# Designing a minibinder against L-rhamnose mutarotase

The target is L-rhamnose mutarotase from Rhodobacterales: MIRRAWAMQLKPGCEAAYKAAHDAIWPEMLALMQQSGVMRFDIFRHGLTLFAVQDRIGAPPDAPPDPVMRRWWAHMAPLMETHPDNRPIQTELDLMFRFDASTKDKPHDHSQF

The starting binder is: MPLTPEEQEEYDELYDVILEQVRDKLRESKDGSFTRRKARANFRQLLRDARRNILKARAAREAGLAGKNDYGFI

Backbone model:
């Protein structure tokens, strides 16, 4: 499991619209995230700064962005600071601490589950 | 479509990660909402997606498009 965290920036007055867009996130976007290996994805906000934490199975595929992702970027670009191709500007966050409560007992029967 | 030896090693590492993730989800389901049958189905789907992503990366390399992704999403 690979964890990544980054910050993004909203334009002034776009807080509610950003939340509303994600409340109505496209089913195609949910499918793309799952297929690409995203297992957990949380976005937090303080002021105009967004903080994302994502857990993935494996690295993202080393390939150009999916057309669905490009459409999503274009849809969201009016609300936030982006590169010229509408990709959100992302500032990587360093992990400073992690605690996972251990669950040591695993299935031991002949099946994998 | 066979994987190269390097791709197979990547797949085998993902296999172990996916297995552990699905086992953890099954153990954490105290109310039984995530059954063993659902775990097997979820495991197979995640393996199919992992293989698909490996092959997507291969196609990008063969097309000279590698190193251009940013799936930091949304």
């Amino acid at each position: 499991m690979i964890r990544r965290a980054w910050a993004m920036q909203l334009k002034p007055g776009c807080e509610a619209a950003y939340k509303a867009a994600h409340d109505a996130i496209w089913p195609e976007m949910l499918a793309l995230m799952q297929q690409s290996g995203v297992m957990r994805f949380d976005i937090f906000r303080h002021g105009l700064t967004l903080f994302a934490v994502q857990d993935r199975i494996g690295a993202p595929p080393d390939a150009p962005p999916d057309p669905v992702m490009r459409r999503w970027w274009a849809h969201m670009a009016p609300l936030m600071e982006t590169h010229p191709d509408n990709r959100p500007i992302q500032t990587e966050l360093d992990l400073m601490f992690r605690f996972d409560a251990s669950t040591k007992d695993k299935p031991h029967d002949h099946s994998q589950f | 479509m066979p994987l190269t030896p390097e791709e197979q090693e990547e797949y085998d590492e993902l296999y172990d990660v996916i297995l552990e993730q699905v086992r953890d989800k099954l153990r954490e389901s105290k109310d039984g909402s995530f059954t063993r049958r659902k775990a097997r189905a979820n495991f197979r789907q995640l393996l199919r997606d992992a293989r698909r992503n490996i092959l997507k990366a291969r196609a990008a390399r063969e097309a000279g498009l590698a190193g251009k992704n940013d799936y930091g999403f949304i």

All structures and binding outcomes here are computed predictions, untested by experiment.

## Round 1

With L19N, F43V and G67K, does the binder become less sticky toward the target?

Yes, it is predicted to be far less sticky, so the starting design remains the running best. Binder L19 and F43, one on each helix, both rest against target F113, while binder G67's backbone hydrogen-bonds to target D62. Smaller side chains may leave F113 poorly covered, though the variant has no reliable pose to confirm this.

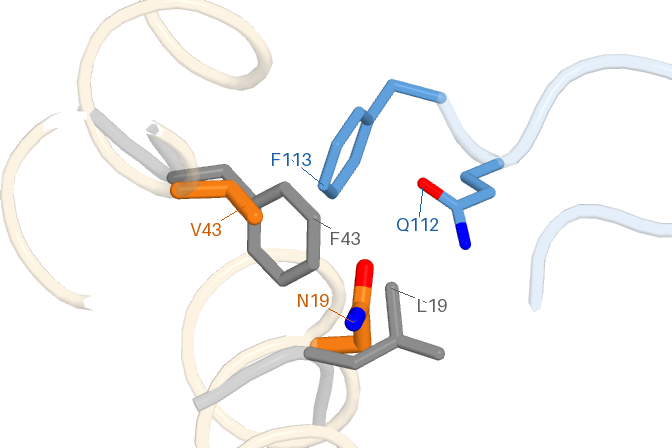
L19N and F43V overlaid on the earlier pose near target Q112 and F113, with old side chains gray, new ones orange and target residues blue. Throughout, dashed lines are the polar contacts of just the one model drawn; the discussion ignores those that don't recur across predictions.

## Round 2

Would N53I, N69D and I74F make binding worse or better?

Much worse, by prediction, with no dependable placement. Binder N53 originally hydrogen-bonds to the backbone of target Q35 and S36, which an isoleucine side chain cannot do. Phenylalanine may also crowd the place binder I74 occupies among target H22, M33, F41 and W72.

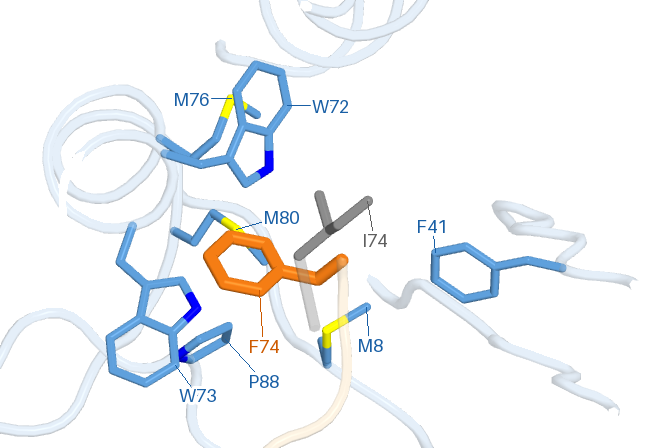
I74F near target F41, W72 and W73.

## Round 3

How is binding affected by L19Y and L65V?

Predicted binding suffers badly. In the running best, binder L19 meets target Q112 and F113, and binder loop residue L65 meets target P64. The variant's pose is uncertain, so neither replacement can be singled out.

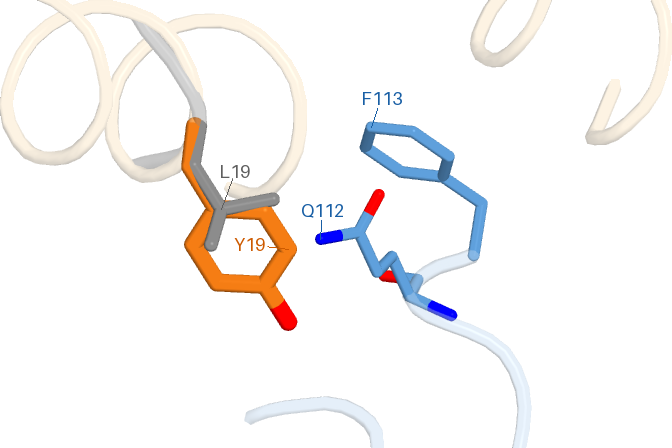
L19Y overlaid on the earlier pose near target Q112 and F113.

## Round 4

Is the L46F and L65I variant an improvement over the running best?

No, it is a large predicted step backward. L46, on the binder's second helix, originally sits against target M39 and I57. A rigid ring may fit there poorly, but no trustworthy pose emerges, and L65I could also contribute.

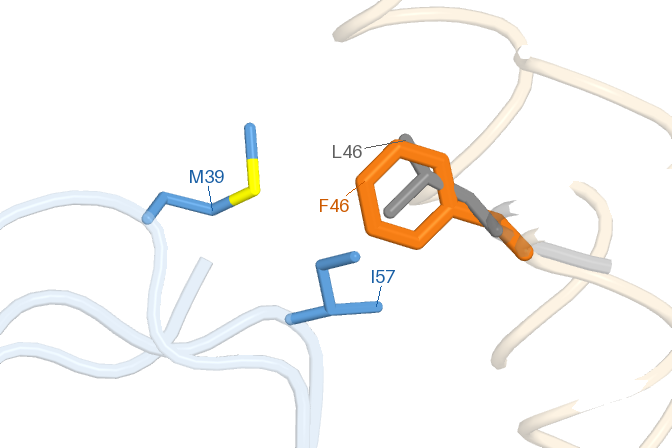
L46F near target M39 and I57.

## Round 5

Do Q21L, A66N and I74F make the binder less sticky?

Yes, far less in the model, which cannot place it reliably. Beforehand, binder Q21 touches target M1 and binder A66 only grazes target D62. A second setback involving I74F hints that the binder's tip accommodates a ring poorly, though other replacements accompany it both times.

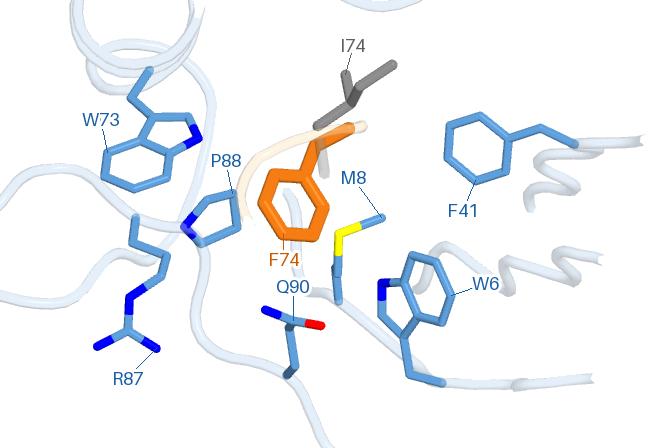
I74F near target W6, F41 and W73.

## Round 6

Hypothetically, would I18W, E20K and R40I weaken binding or strengthen it?

They are expected to weaken it greatly, and the pose becomes uncertain. E20K puts a positive charge where the binder has a salt bridge to target K106, possibly causing repulsion. The other replacements alter binder I18, which lies against target I57, and binder R40, against target F113.

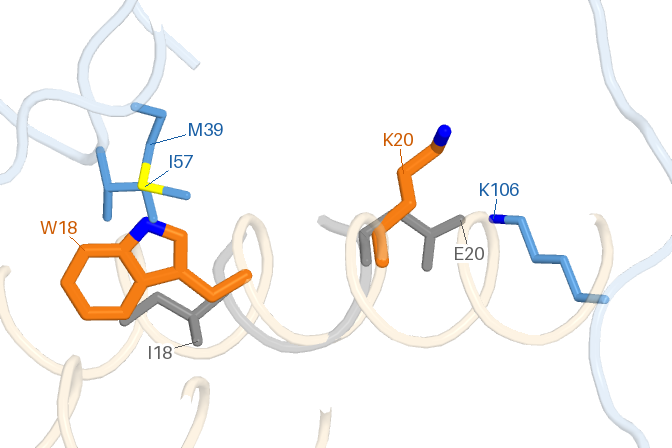
I18W and E20K overlaid on the earlier pose near target M39, I57 and K106.

## Round 7

How do D49Y and K56R affect binding?

Positively, in the prediction, and this becomes the running best. On the binder's second helix, Y49 reaches target Q34 as well as the Q35 that aspartate touches, plausibly because its ring offers more surface. Binder R56 only brushes target A63 and P64, whereas lysine rests on target P61 and A63.

Elsewhere, binder V17 and Q21 gain contacts with target I57 and M39, respectively, and binder N69 hydrogen-bonds to target A63's backbone. Contacts with target K106 disappear. Neither replacement can take sole credit.

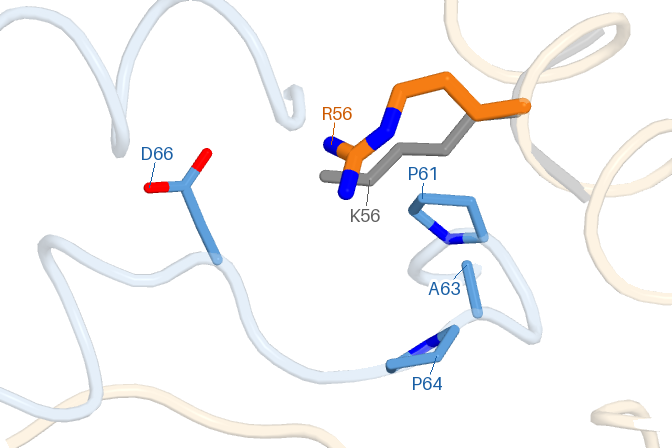
K56R near target P61, A63 and P64.

## Round 8

Do R23T, A60L and G72V improve on the running best?

No, predicted binding falls sharply, without a credible pose. Threonine is probably too short to keep binder R23's hydrogen bond to target Q112's backbone. Binder A60 lies against target A63, and binder G72 skims target R4 and M69, so larger residues may crowd either spot.

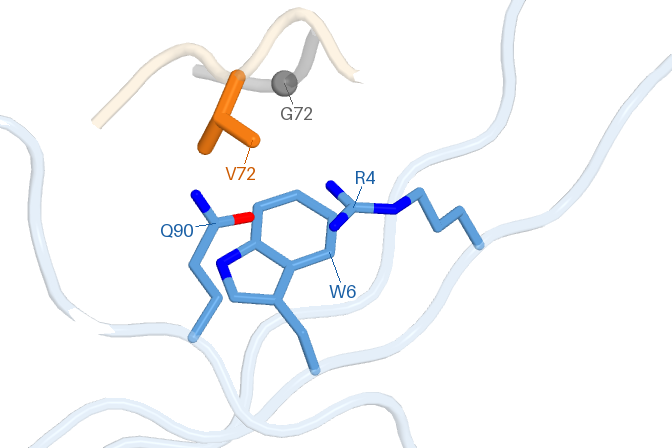
G72V near target R4, W6 and Q90.

## Round 9

With V17F and E20Q, does the binder lose stickiness?

Yes, the predicted loss is large and the placement unreliable. Binder E20 has no steady partner in the running best, whereas binder V17 touches target I57. Excess bulk at position 17 is therefore a plausible, unproven cause.

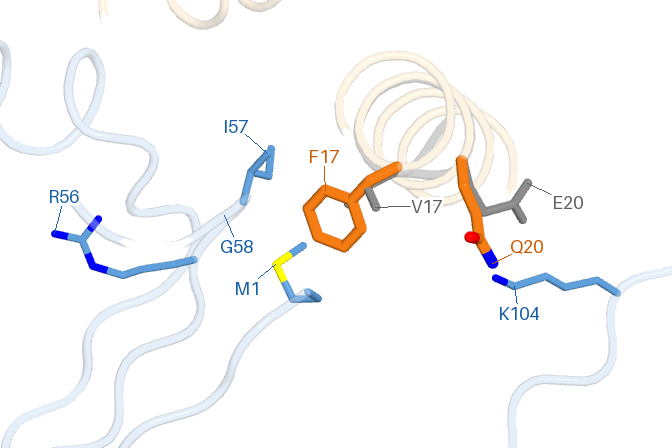
V17F and E20Q overlaid on the earlier pose near target M1, I57 and K104.

## Round 10

Would N53T and Y71A make binding worse or better?

Far worse, as modelled, with no convincing pose. Threonine may not reach target Q35's backbone as binder N53 does, and alanine removes the ring that binder Y71 lays against target P60. Either loss could matter.

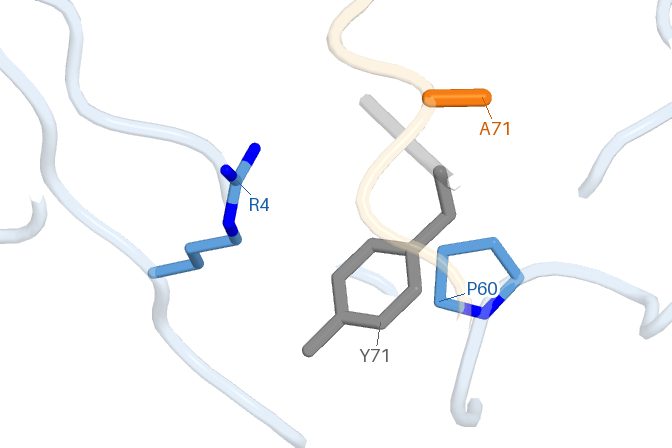
Y71A near target R4 and P60.

## Round 11

What do Q21L and A57N do to binding?

They greatly reduce predicted binding and leave the pose unresolved. In the running best, binder Q21 contacts target M1 and M39, while binder A57 scarcely reaches target D62. Leucine might seem suited to methionine neighbours, but these contacts do not explain the result.

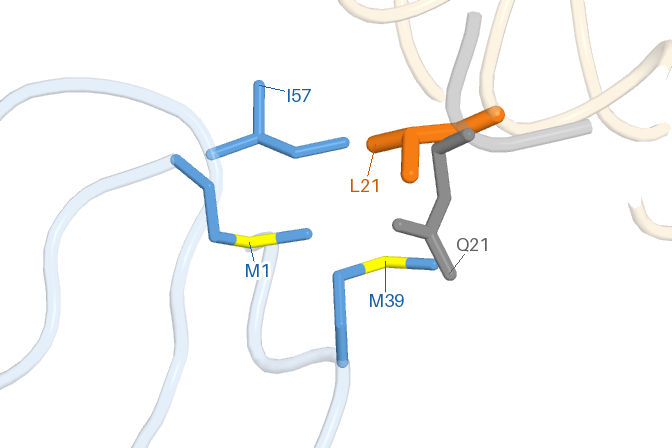
Q21L near target M1, M39 and I57.

## Round 12

Is the variant with I18V, L19R, R51Y and I74Q an improvement?

No, predicted binding is on par, so the running best stays. Binder V18 keeps the contact with target I57, binder R19 largely lets go of target Q112 and F113, and binder position 51 still has no steady partner.

Like isoleucine, binder Q74 touches target W72, W73 and P88. It adds contacts with target M76 and M80, and its backbone hydrogen-bonds to target Y18 and H22. Losses, including binder R23's bond to target Q112, may offset these gains.

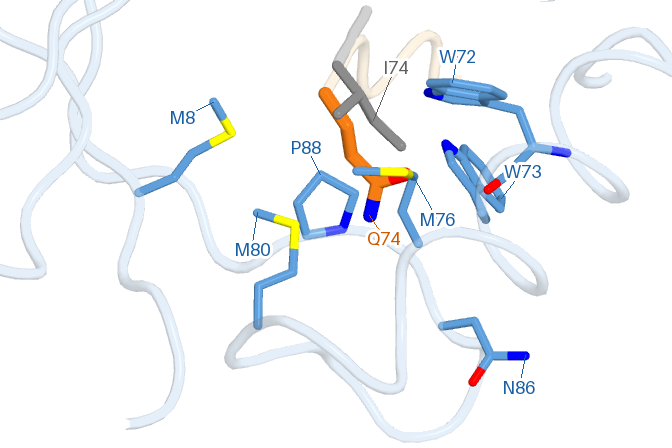
I74Q near target W72, W73, M76 and M80.

## Round 13

Is the binder less sticky with L19W, D24Y and Y49Q?

Yes, much less by prediction, and its placement is doubtful. Y49Q removes the ring lying against target Q34 and Q35, while L19W may crowd target Q112 and F113. Binder D24 has only a glancing contact with target K104 to lose.

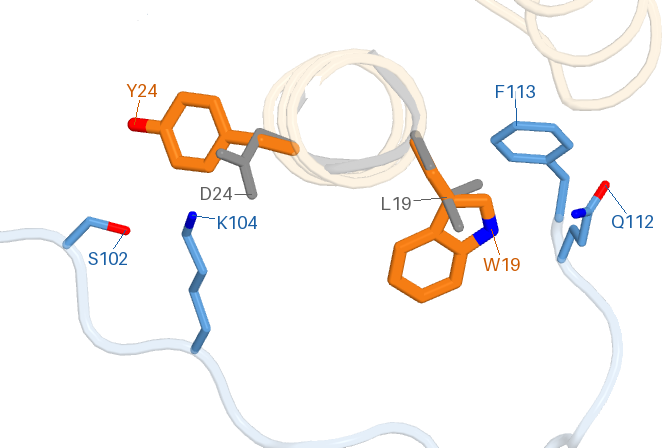
L19W and D24Y overlaid on the earlier pose near target K104, Q112 and F113.

## Round 14

Would N42E and I74Q make binding worse or better?

Neither, the model suggests, and they are not kept. Binder position 42 goes from no steady contact to grazing target M39. Binder Q74 again hydrogen-bonds through its backbone to target Y18 and H22, but binder R36 loses its salt bridge to target D109. Glutamine seems tolerated at the tip, without clear benefit.

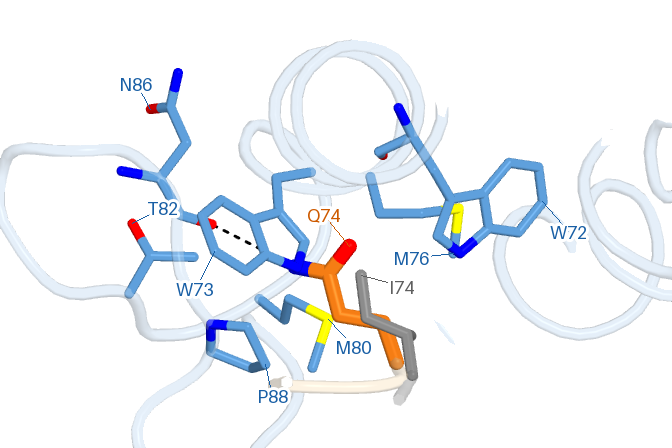
I74Q near target W73, M80, N86 and P88.

## Round 15

How is binding affected by V17W and G72Q?

Very negatively, as computed, with no reliable pose. Both replacements add bulk, one beside target I57 and the other near target R4 and M69. Together with rounds 8 and 9, this suggests that at least one of these binder positions needs to stay small.

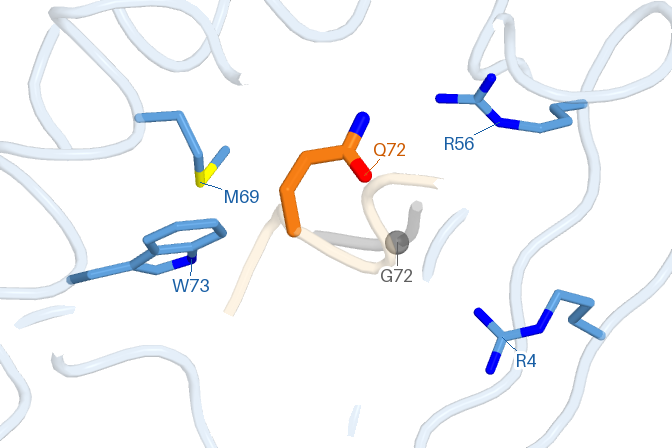
G72Q near target R4, M69 and W73.

## Round 16

Do Y15H, Q21F, Y49T and F73V improve on the running best?

No, they are a major predicted setback, leaving the pose uncertain. Binder F73 nestles among target L32, M33, S36, V38, F41 and M69, a mostly hydrophobic pocket that valine probably underfills. The variant also loses binder Y49's ring and may break binder Y15's hydrogen bond to target Q112.

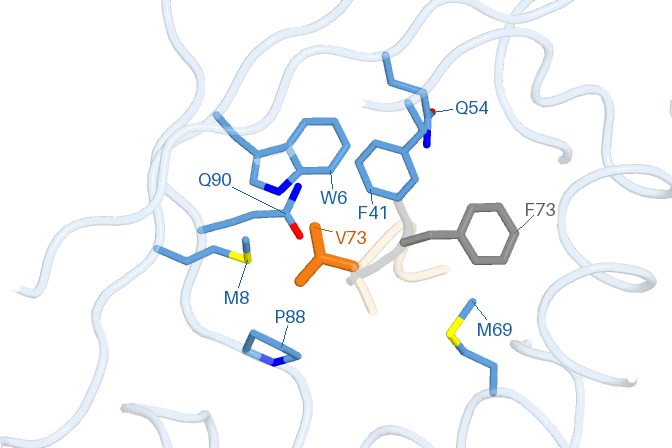
F73V near target W6, F41 and M69.

## Round 17

With M1Q, L14G, Q45K and N69H, does the binder become less sticky?

No, it is predicted to be stickier and becomes the running best. L14G gives up most of that position's contact with target I57, and the pose shifts. Binder E10 now touches target M1 and I57 and hydrogen-bonds to target G58's backbone, while binder V17 and I18 leave target I57.

Binder H69 keeps a hydrogen bond to target D62 but loses target A63 and P64. Binder K45 just reaches target Q34, and binder Q1 has no steady partner. Removing the leucine may permit the new seating, although no variant isolates it.

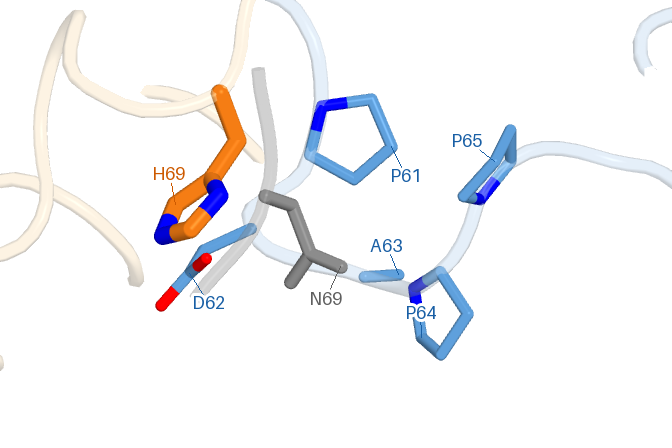
N69H near target D62, A63 and P64.

## Round 18

Would V22T, R52H and L65K make binding worse or better?

Better, by prediction, and all three join the running best. Binder T22 retains the contact with target F113, and binder H52 drops a faint one with target Q35. Where leucine simply touches target D62, binder K65 forms a backbone-to-backbone hydrogen bond with it.

Binder G67 bonds likewise with target P60, and binder R56 and A60 settle against target P61. The benefit may come from closer pairing of the two loops rather than from lysine's charge.

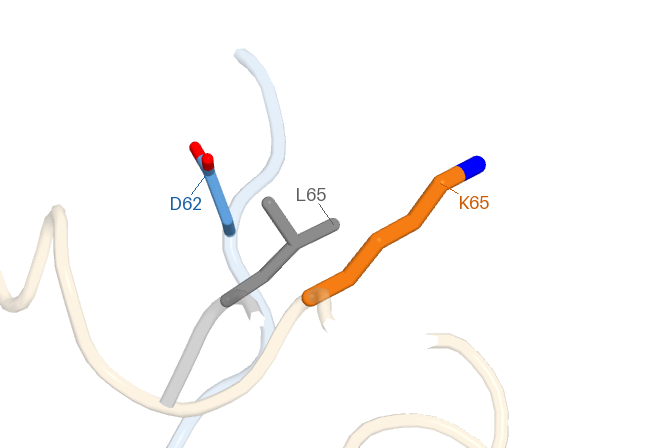
L65K near target D62.

## Round 19

How do N53Y and F73W affect binding?

Predicted binding is far worse, so neither is kept. Binder Y53 touches target S36, G37 and I57 but lacks asparagine's hydrogen bond to target Q35's backbone. Binder W73 gains target F41 while losing target M29, M33 and V38, suggesting a poorer fit for the larger ring. Binder D70 also loses its hold on target R4.

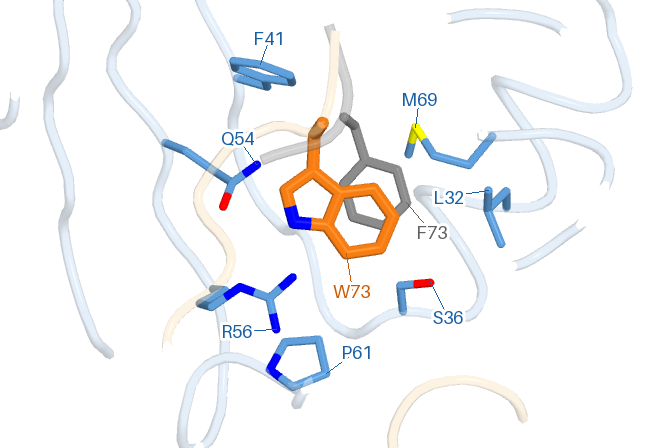
F73W near target L32, S36, F41 and M69.

## The final design

The best design overall comes from round 18 and is predicted to bind far better than the start. It carries M1Q, L14G, V22T, Q45K, D49Y, R52H, K56R, L65K and N69H.

Its sequence is: QPLTPEEQEEYDEGYDVILEQTRDKLRESKDGSFTRRKARANFRKLLRYARHNILRARAAREAGKAGKHDYGFI

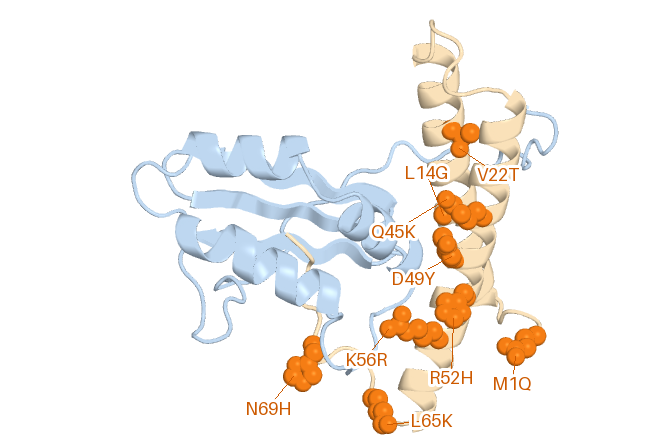
The whole final complex, with the target pale blue, the binder pale orange and side chains that differ from the start as orange spheres.

## What does this target want from a binder?

The predictions favor a binder tail that fills the target's hydrophobic pocket. Binder F73 sits among target M29, L32, M33, V38 and M69, flanked by an aromatic residue at binder position 71 and isoleucine, or a tolerated glutamine, at 74. Just upstream, the backbones of binder K65 and G67 pair with target D62 and P60.

On the binder's helices, they favor tyrosine at 49 against target Q34 and Q35, and asparagine at 53 to bond with the target backbone. Binder L19, T22, R23, R40 and F43 surround target F113 with a mix of hydrophobic and polar side chains. Acidic binder E10 meets target M1, I57 and G58, and binder E20 forms a salt bridge with target R40.

The predictions disfavor variants that replace binder N53, G72 or F73, put rings at binder positions 17, 19 or 74, or make binder Q21 hydrophobic. Because every round combines replacements, these cautions are inferences from recurring patterns.